# Editing an antibody against ribosomal protein bL21

The antibody covered a surface of strands and loops on large ribosomal subunit protein bL21 from Wolbachia pipientis subsp. Culex pipiens. This surface mixed charged and amide side chains with small hydrophobic patches and exposed backbone.

Target sequence: MFAVIETGGKQYLVKKGSIIKVERLQAEEKEEVEINKVICVSNNGLSCSSNAVVKAEVLEQCRDKKIIIFKKKRRKNYRRKNGHRQYITVLRINEISLQK

Starting antibody Fv: VH: QVQLVQSGAEVKKPGASVKVSCKAFGYNLIYSNTHWVRQAPGQGLEWVGWINNYYGTTNYAQKFQGRVTMTRDTSISTAYMELSRLRSDDTAVYYCARQRPLSERFDIWGQGTMVTVSS VL: DIQMTQSPSSVSASVGDRVTIACRASESIRNLLNWYQQRPGKAPQLLIYAASFLQSGVPSRFSGSGSGTDFTLTINSLQPEDFATYYCQQMDKLPVTFGGGTKLEIK

Folding the sequences together gives this model.
């Protein structure tokens, strides 16, 4: 069984046991969160009308991706490379619950 | 165990301000959003706005924009709603409610704070 | 803003009856519809979330159904404590909006 969930304006294809990296959530590590924004569920076929919720556990709050930003200061007439990492929450999907 | 406890009833004159507190017990406030909902006597529920308690960012219903300020003090696990330039039609019970991350529901409500605005 | 239309505005019923309360959204809210119960003089309490999921501790005589724009709350075999006002609420889009409420009274 698979579900497509939505968080942070992005969509994720998940199943029980999936580990995903999402935009930072205001959640404590080891906290269980319940995701209500479920777009689609696949259980022997795709159904976008199935009512589902997804339970996940917060594994880690961290920084993952480094983005290089080129900065030019005209008054000083130089270029500088700066790294920028995005803050993320690592989730493990524990359960996909369907309603009849 | 897990609960939201609000400050006591207030009586105000038109043009004054009121600040209602909402203290969280049994969990850390910063891991939630706080919503504020009001109910005029004999009327339904009206959403006022919410605050992200971790970042301090807010979103207010357009009707209250410019008159409401939502804040929090994470050191004492307390959220606040301040409403200024009060009018008689602001008379209502004001509730705080908890939303957990990614949960699109209010699972815990405060007991309510009656705010009466009378001349 | 998404308008939530609740019907009926009041219902008279007896203990043991089945009651159905309707809620309609002005545009699709997917399954992001909640039901709350409010007893006189008390704060609202969550009954149903995501259209049909029962909140922990809520009796199984409560059930919800629907998706998109049309939703129902059903109470099977009414008990004395069920006489209250019921509100639907959408949380698909800001601002959060509620239905006008349905007052359930003893006949």
């Amino acid at each position: 069984m698979f579900a497509v969930i939505e968080t942070g304006g992005k969509q994720y294809l998940v199943k029980k046991g999936s580990i995903i990296k999402v935009e930072r959530l205001q959640a404590e590590e080891k906290e269980e969160v319940e995701i209500n924004k479920v777009i689609c569920v696949s259980n022997n076929g795709l159904s976008c009308s199935s009512n589902a919720v997804v339970k996940a556990e917060v594994l880690e709050q961290c920084r993952d991706k480094k983005i290089i930003i080129f900065k030019k200061k005209r008054r000083k007439n130089y270029r500088r490379k700066n790294g920028h990492r995005q803050y993320i929450t690592v989730l493990r999907i524990n359960e996909i619950s369907l309603q009849k | 165990q897990v609960q939201l406890v609000q400050s006591g009833a207030e009586v105000k004159k038109p043009g004054a301000s009121v600040k209602v507190s909402c203290k969280a017990f049994g969990y850390n406030l910063i891991y939630s959003n706080t919503h504020w909902v009001r109910q005029a006597p004999g009327q339904g529920l009206e959403w006022v706005g919410w605050i992200n308690n971790y970042y301090g960012t807010t979103n207010y219903a357009q009707k209250f924009q410019g008159r409401v300020t939502m804040t929090r003090d994470t050191s004492i696990s307390t959220a606040y709603m301040e409403l200024s330039r009060l009018r008689s039609d602001d008379t209502a019970v004001y509730y705080c409610a908890r939303q957990r991350p990614l949960s699109e529901r209010f699972d815990i409500w405060g007991q309510g704070t009656m705010v009466t605005v009378s001349s | 803003d998404i308008q939530m239309t609740q019907s009926p505005s009041s219902v008279s019923a007896s203990v043991g009856d089945r009651v159905t309360i309707a809620c309609r959204a002005s545009e699709s809210i997917r399954n992001l519809l909640n039901w709350y119960q409010q007893r006189p003089g008390k704060a609202p309490q969550l009954l149903i979330y995501a259209a049909s999921f029962l909140q922990s501790g809520v009796p199984s005589r409560f059930s919800g159904s629907g998706s998109g724009t049309d939703f129902t709350l059903t109470i099977n075999s009414l008990q004395p404590e069920d006489f209250a006002t019921y509100y639907c609420q959408q949380m698909d889009k800001l601002p959060v909006t509620f239905g006008g409420g349905t007052k359930l009274e003893i006949k």

All structures and binding outcomes here were computed by a predictive model, and none was measured. Antibody residues are labelled heavy or light and numbered sequentially along each chain, not by an antibody scheme. Each candidate was built on the running best and compared with it.

## Heavy Asn33→Asp / light Asn31→Val / light Phe53→Asn

In the starting design, heavy Asn33 hydrogen-bonded to target Gln26, and light Asn31 to target Asn51. Light Phe53 lay across target Asn51, Ala52, Val53, Ser97 and Gln99.

Predicted binding was greatly reduced, and the edits were dropped. The model could not place this candidate reliably. Losing an aromatic ring and a polar partner may both have hurt, but their effects could not be separated.

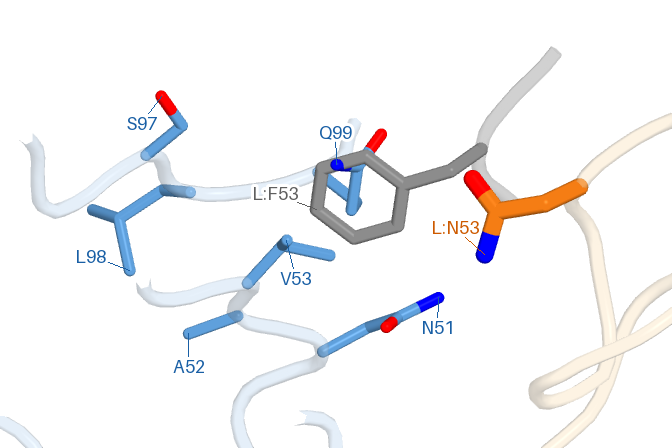
Light Phe53→Asn near target Asn51, Val53 and Gln99, with the old side chain gray, the new one orange and target residues blue. Dashes in these pictures mark polar contacts in a single prediction; only those that persist from model to model count as bonds in the text.

## Heavy Tyr31→Ala / light Ser52→Arg

Heavy Tyr31 rested against target Gln26, Ala27 and Glu28. Light Ser52 hydrogen-bonded to target Asn51 and, through its backbone, to target Gln99.

Computed binding went down sharply, so the starting design stayed. No dependable structure emerged. Alanine probably gave up useful packing, while arginine may have crowded a site that suited serine.

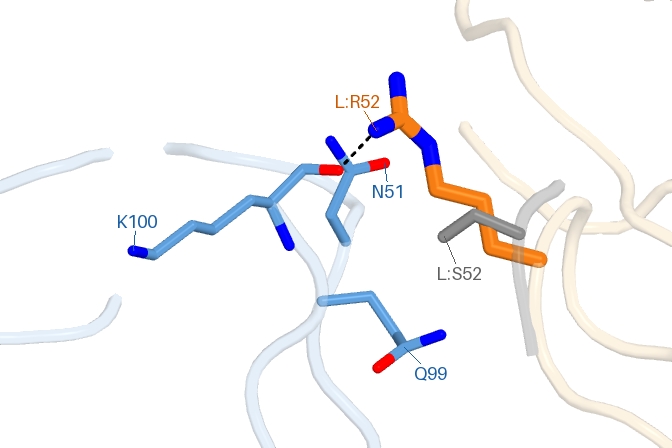
Light Ser52→Arg beside target Asn51, Gln99 and Lys100.

## Heavy Ser103→Lys / light Phe53→Asn

Heavy Ser103 hydrogen-bonded to the backbone of target Glu34, and light Phe53 covered the patch around target Val53.

This candidate was predicted to bind far worse and was discarded. Its placement was also uncertain. Light Phe53→Asn had now appeared in two large losses, suggesting that the ring mattered, although neither candidate isolated it.

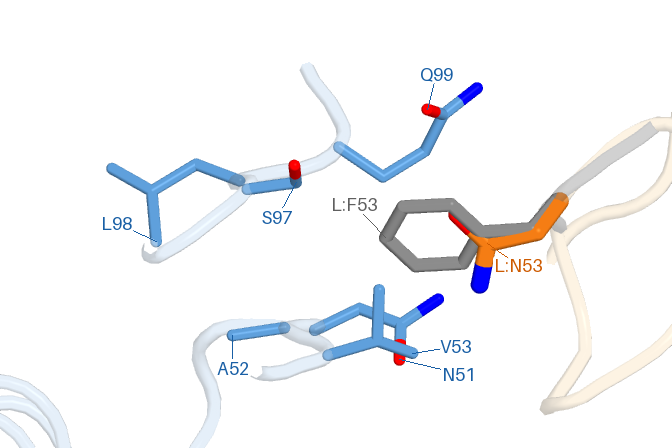
Light Phe53→Asn, overlaid on the earlier design's pose, near target Asn51, Val53 and Gln99.

## Heavy Tyr54→Arg / heavy Glu104→Tyr / light Ala50→Val

Heavy Tyr54 hydrogen-bonded to target Arg24. Heavy Glu104 touched target Asn36 and Lys37, bonding to the former through its backbone. The backbone of light Ala50 bonded to target Asn51.

Predicted binding was improved, and all three edits entered the running best. Heavy Arg54 lay against target Gln26, while neighbouring heavy Tyr55 gained contact with target Arg24. Heavy Tyr104 and light Val50 kept their backbone bonds, with the tyrosine touching target Lys37 and the valine reaching target Asn36 and Val53. Valine plausibly filled space that alanine left empty, though the gain belonged to the set.

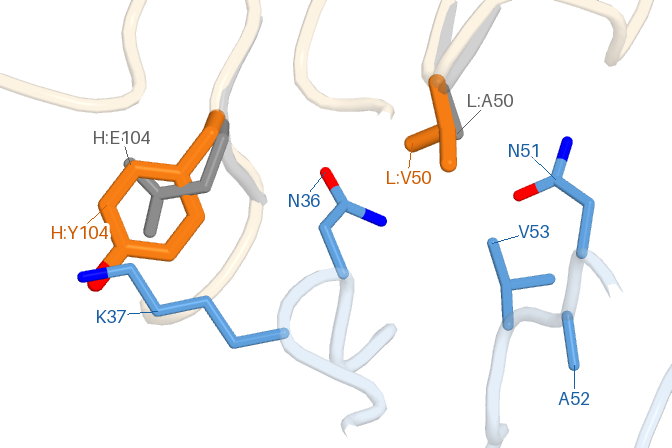
Light Ala50→Val and heavy Glu104→Tyr among target Asn36, Lys37, Asn51 and Val53.

## Heavy Arg54→Phe / heavy Ser103→Ala / light Val50→Ala

Heavy Arg54 contacted target Gln26, heavy Ser103 bonded to the backbone of target Glu34, and light Val50 sat against target Asn36 and Val53.

A large reduction in predicted binding left the running best as it was. Heavy Phe54 and heavy Ala103 only grazed the target, light Ala50 kept just its backbone bond, and heavy Tyr55 lost contact with target Arg24. Thinner contact at several sites probably added up.

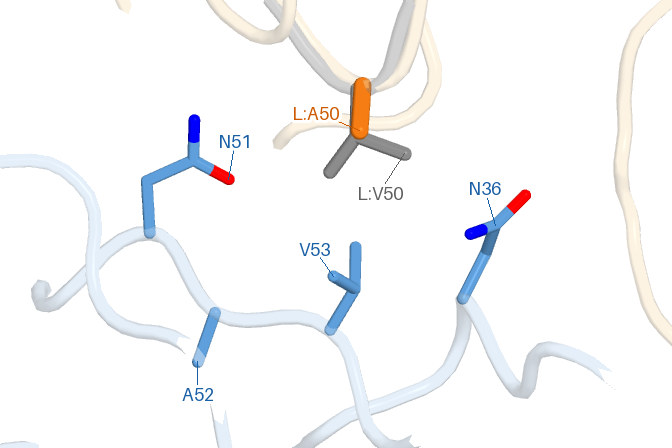
Light Val50→Ala facing target Asn36, Asn51 and Val53.

## Heavy Tyr31→Met

The ring of heavy Tyr31 lay along target Gln26, Ala27 and Glu28.

With methionine, computed binding went down, so tyrosine was retained. Heavy Met31 reached target Ala27 and Glu28 but not Gln26, and heavy Pro101 lost contact with target Ala27. A broad, rigid ring seemed to cover this loop better than a flexible chain.

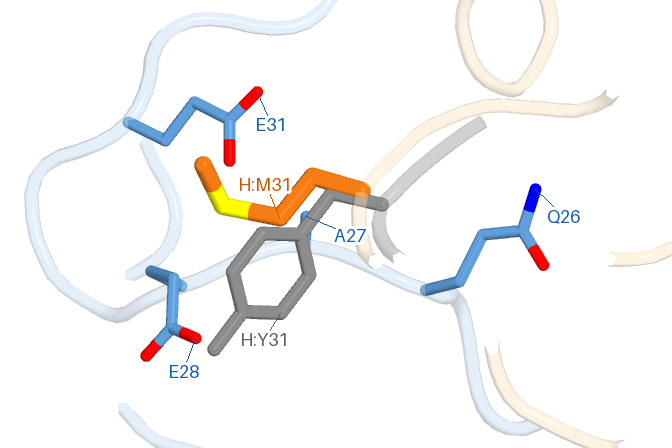
Heavy Tyr31→Met along target Gln26, Ala27 and Glu28.

## Heavy Thr57→Asp

Heavy Thr57, in the CDR-H2 loop, made no lasting contact with the target.

The candidate was predicted to bind better and became the running best. Heavy Asp57 also had no steady target partner, but heavy Arg54 now hydrogen-bonded to the backbone of target Gln26 and Ala27. Heavy Ser32 and heavy Asn52 lost their bonds to target Gln26, with the asparagine resting against it instead. The benefit appeared indirect: the negative charge may have oriented heavy Arg54 or complemented nearby target Arg24.

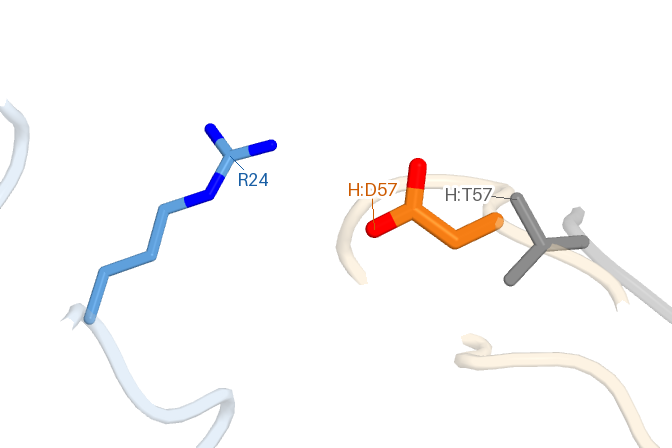
Heavy Thr57→Asp shown with target Arg24.

## Heavy Asn33→Tyr / heavy Pro101→Gln

Heavy Asn33 hydrogen-bonded to target Gln26, and heavy Pro101 pressed against target Gln26 and Ala27.

Computed binding fell steeply, and neither edit was kept. Both new side chains bonded to target Gln26, but heavy Arg54 lost its bonds to the target backbone. Tyrosine's bulk or the loss of proline's rigidity may have disturbed the fit more than the new bonds could repay.

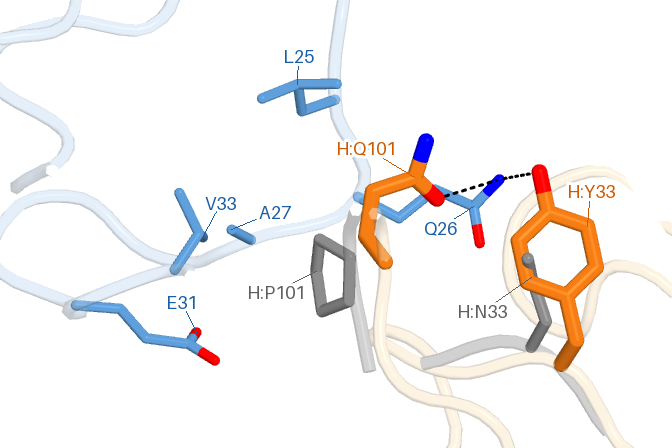
Heavy Pro101→Gln and heavy Asn33→Tyr around target Leu25, Gln26 and Ala27.

## Heavy Pro101→Arg / heavy Leu102→Tyr / light Ser52→Gln

Heavy Pro101 touched target Gln26 and Ala27. Heavy Leu102 nestled against target Leu25 and Ile35 and paired its backbone with that of target Asn36. Light Ser52 bonded to target Asn51.

Predicted binding was much reduced, and the running best stood. No trustworthy complex was obtained. Every edit enlarged a side chain already touching the target, making crowding a plausible cause.

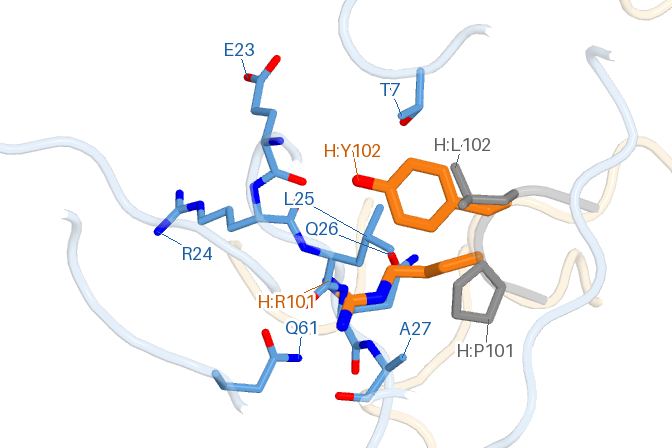
Heavy Leu102→Tyr and heavy Pro101→Arg, overlaid on the earlier design's pose, near target Leu25, Gln26 and Ala27.

## Heavy Ser103→Ala / light Arg30→Tyr

Heavy Ser103 bonded to the backbone of target Glu34. Light Arg30 formed a salt bridge with target Glu6 but also sat near the positive charge of target Lys37.

Computed binding went up, and both edits were carried forward. Light Tyr30 lay against target Lys37 and Ile39. That lysine lost contact with heavy Tyr104 and gained a salt bridge with light Asp92, while heavy Ala103 hardly met the target. Exchanging charge repulsion for packing was a likely explanation, although neither edit was tested alone.

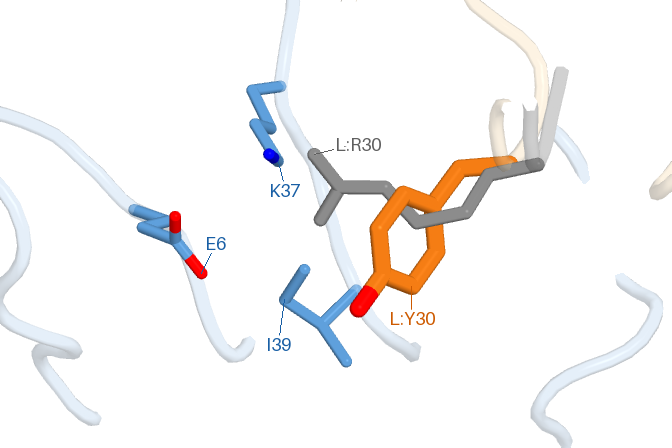
Light Arg30→Tyr beside target Glu6, Lys37 and Ile39.

## Heavy Arg54→Tyr

Heavy Arg54 leaned on target Gln26 and bonded to the backbone of target Gln26 and Ala27.

Restoring the original tyrosine reduced predicted binding, so arginine stayed. Heavy Tyr54 touched target Gln26 without those bonds, and heavy Tyr55 lost its bond to the backbone of target Leu25. Arginine's reach and multiple hydrogen-bond donors probably suited the loop's exposed carbonyls.

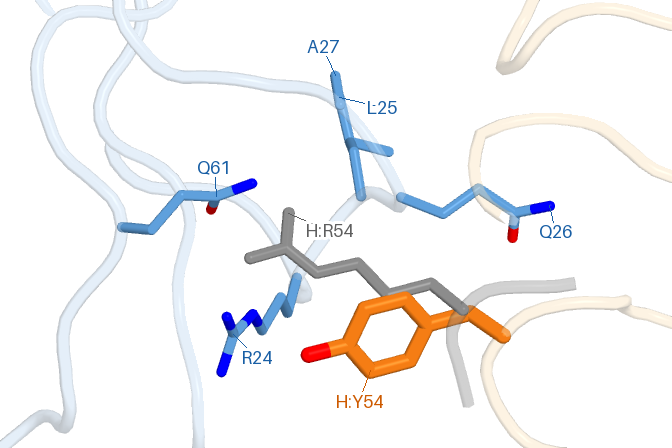
Heavy Arg54→Tyr near target Arg24, Leu25, Gln26 and Ala27.

## Heavy Leu102→Thr

Heavy Leu102, in CDR-H3, contacted the hydrophobic target residues Leu25 and Ile35 and shared a backbone bond with target Asn36.

The threonine candidate was predicted to bind far worse and was set aside. Heavy Thr102 kept those partners and even added a bond to the backbone of target Glu34, but heavy Arg54 lost its bonds to the target backbone. The shorter, more polar side chain probably filled the hydrophobic site less well.

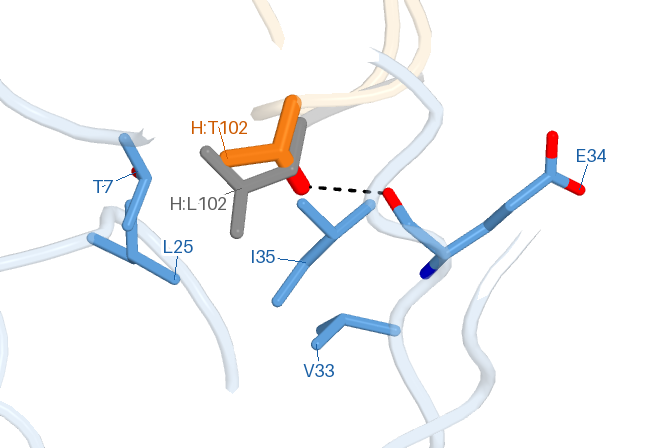
Heavy Leu102→Thr against target Leu25, Glu34 and Ile35.

## Heavy Arg54→Leu / light Asn31→Gln

Heavy Arg54 held the backbone of target Gln26 and Ala27, while light Asn31 touched and hydrogen-bonded to target Asn51.

Computed binding went down, and the pair was dropped. Heavy Leu54 merely rested on target Gln26. Light Gln31 still touched target Asn51 but bonded to the backbone of target Cys48 instead. Leucine's lack of side-chain donors could explain the loss, as could the redirected amide.

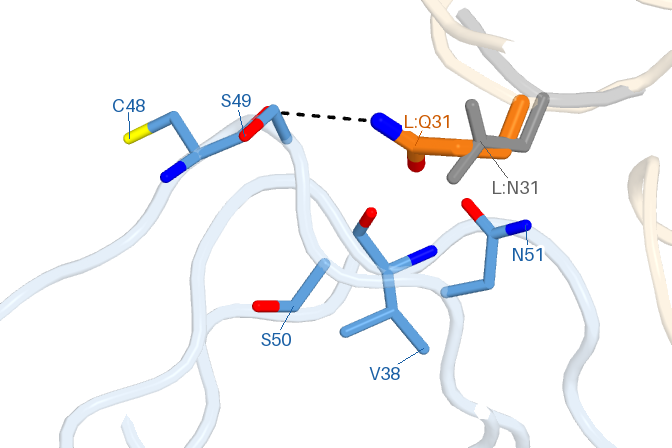
Light Asn31→Gln near target Cys48, Ser50 and Asn51.

## Heavy Arg54→Phe / light Leu94→Tyr

Heavy Arg54 supplied hydrogen bonds to target Gln26 and Ala27, whereas light Leu94, in CDR-L3, had no persistent target contact.

Predicted binding was greatly reduced, and neither edit survived. Heavy Phe54 touched target Gln26 without bonding, heavy Tyr55 lost its bond to target Leu25, and light Tyr94 gained no steady contact. The missing bonds probably contributed, but the contacts did not explain why the loss exceeded that with heavy Tyr54.

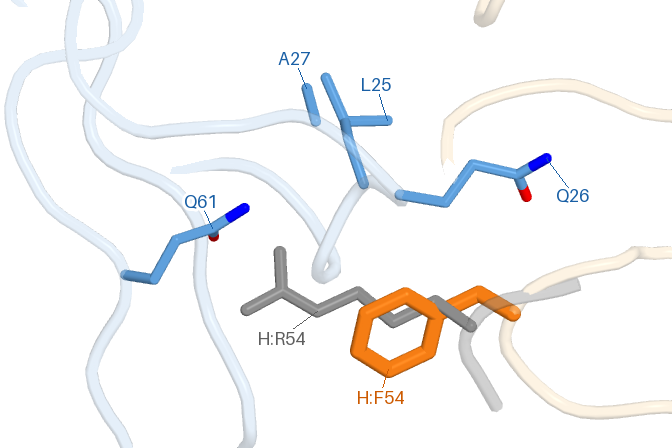
Heavy Arg54→Phe beside target Leu25, Gln26 and Ala27.

## Heavy Arg54→Tyr / heavy Arg105→Asn / light Val50→Ala

Heavy Arg54 bonded to target Gln26 and Ala27. Heavy Arg105 formed a salt bridge with target Glu34 and a hydrogen bond with target Asn36. Light Val50 contacted target Asn36, Asn51 and Val53.

This combination was predicted to bind much worse, leaving the running best in place. Heavy Asn105 kept the hydrogen bond but not the salt bridge, while heavy Tyr54 and light Ala50 only brushed the target. Weakening several anchors together probably accounted for the drop.

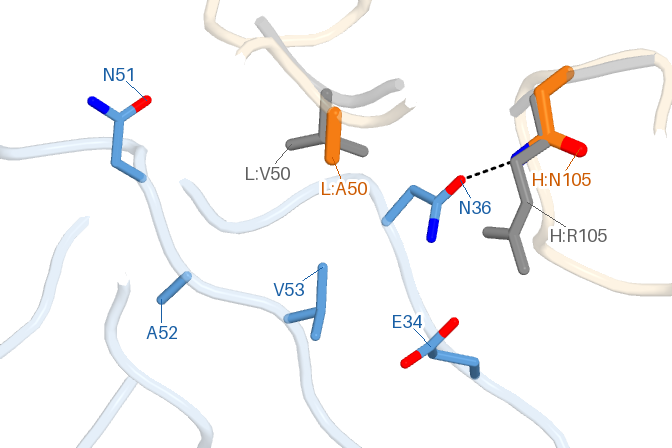
Light Val50→Ala and heavy Arg105→Asn near target Glu34, Asn36, Asn51 and Val53.

## The best design and what the target favored

The best design overall came from the heavy Ser103→Ala / light Arg30→Tyr candidate, which also carried heavy Tyr54→Arg / heavy Thr57→Asp / heavy Glu104→Tyr / light Ala50→Val. It was predicted to bind far better than the start, with a confidently modelled interface.

Final sequence: VH: QVQLVQSGAEVKKPGASVKVSCKAFGYNLIYSNTHWVRQAPGQGLEWVGWINNRYGDTNYAQKFQGRVTMTRDTSISTAYMELSRLRSDDTAVYYCARQRPLAYRFDIWGQGTMVTVSS VL: DIQMTQSPSSVSASVGDRVTIACRASESIYNLLNWYQQRPGKAPQLLIYVASFLQSGVPSRFSGSGSGTDFTLTINSLQPEDFATYYCQQMDKLPVTFGGGTKLEIK

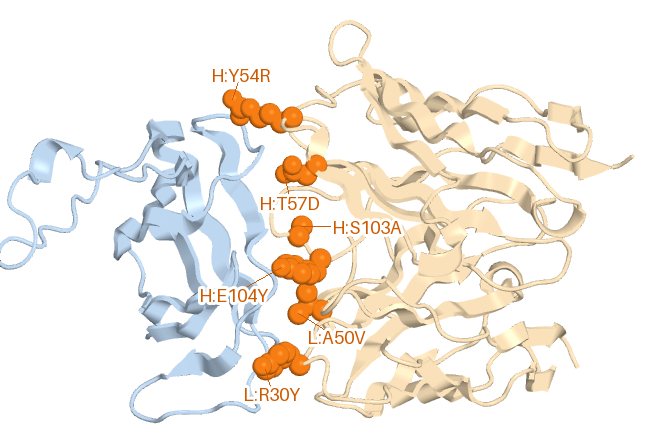
The whole final complex, with the target pale blue, the antibody pale orange and side chains that differ from the start as orange spheres.

At the target loop from Arg24 to Glu28, the predictions favored aromatic cover from heavy Tyr31 and a long hydrogen-bond donor in heavy Arg54, apparently supported by acidic heavy Asp57. At target Leu25 and Ile35, they favored hydrophobic heavy Leu102. Single edits backed each of these choices.

The remaining preferences rested on grouped edits or modelled contacts. Compact heavy Asn33 and heavy Pro101 met target Gln26, while heavy Arg100 and heavy Arg105 paired with target Glu31 and Glu34, respectively. Aromatic light Tyr30 and acidic light Asp92 accommodated target Lys37. Nonpolar light Val50 and light Phe53 covered target Val53, and small, polar light Asn31 and light Ser52 bonded to target Asn51.

The predictions argued against placing positive charge beside target Lys37, shrinking the hydrophobic anchors, or enlarging several close-fitting residues at once. They also disfavored changes that cost heavy Arg54 its hold on the target backbone, even when new hydrogen bonds appeared elsewhere.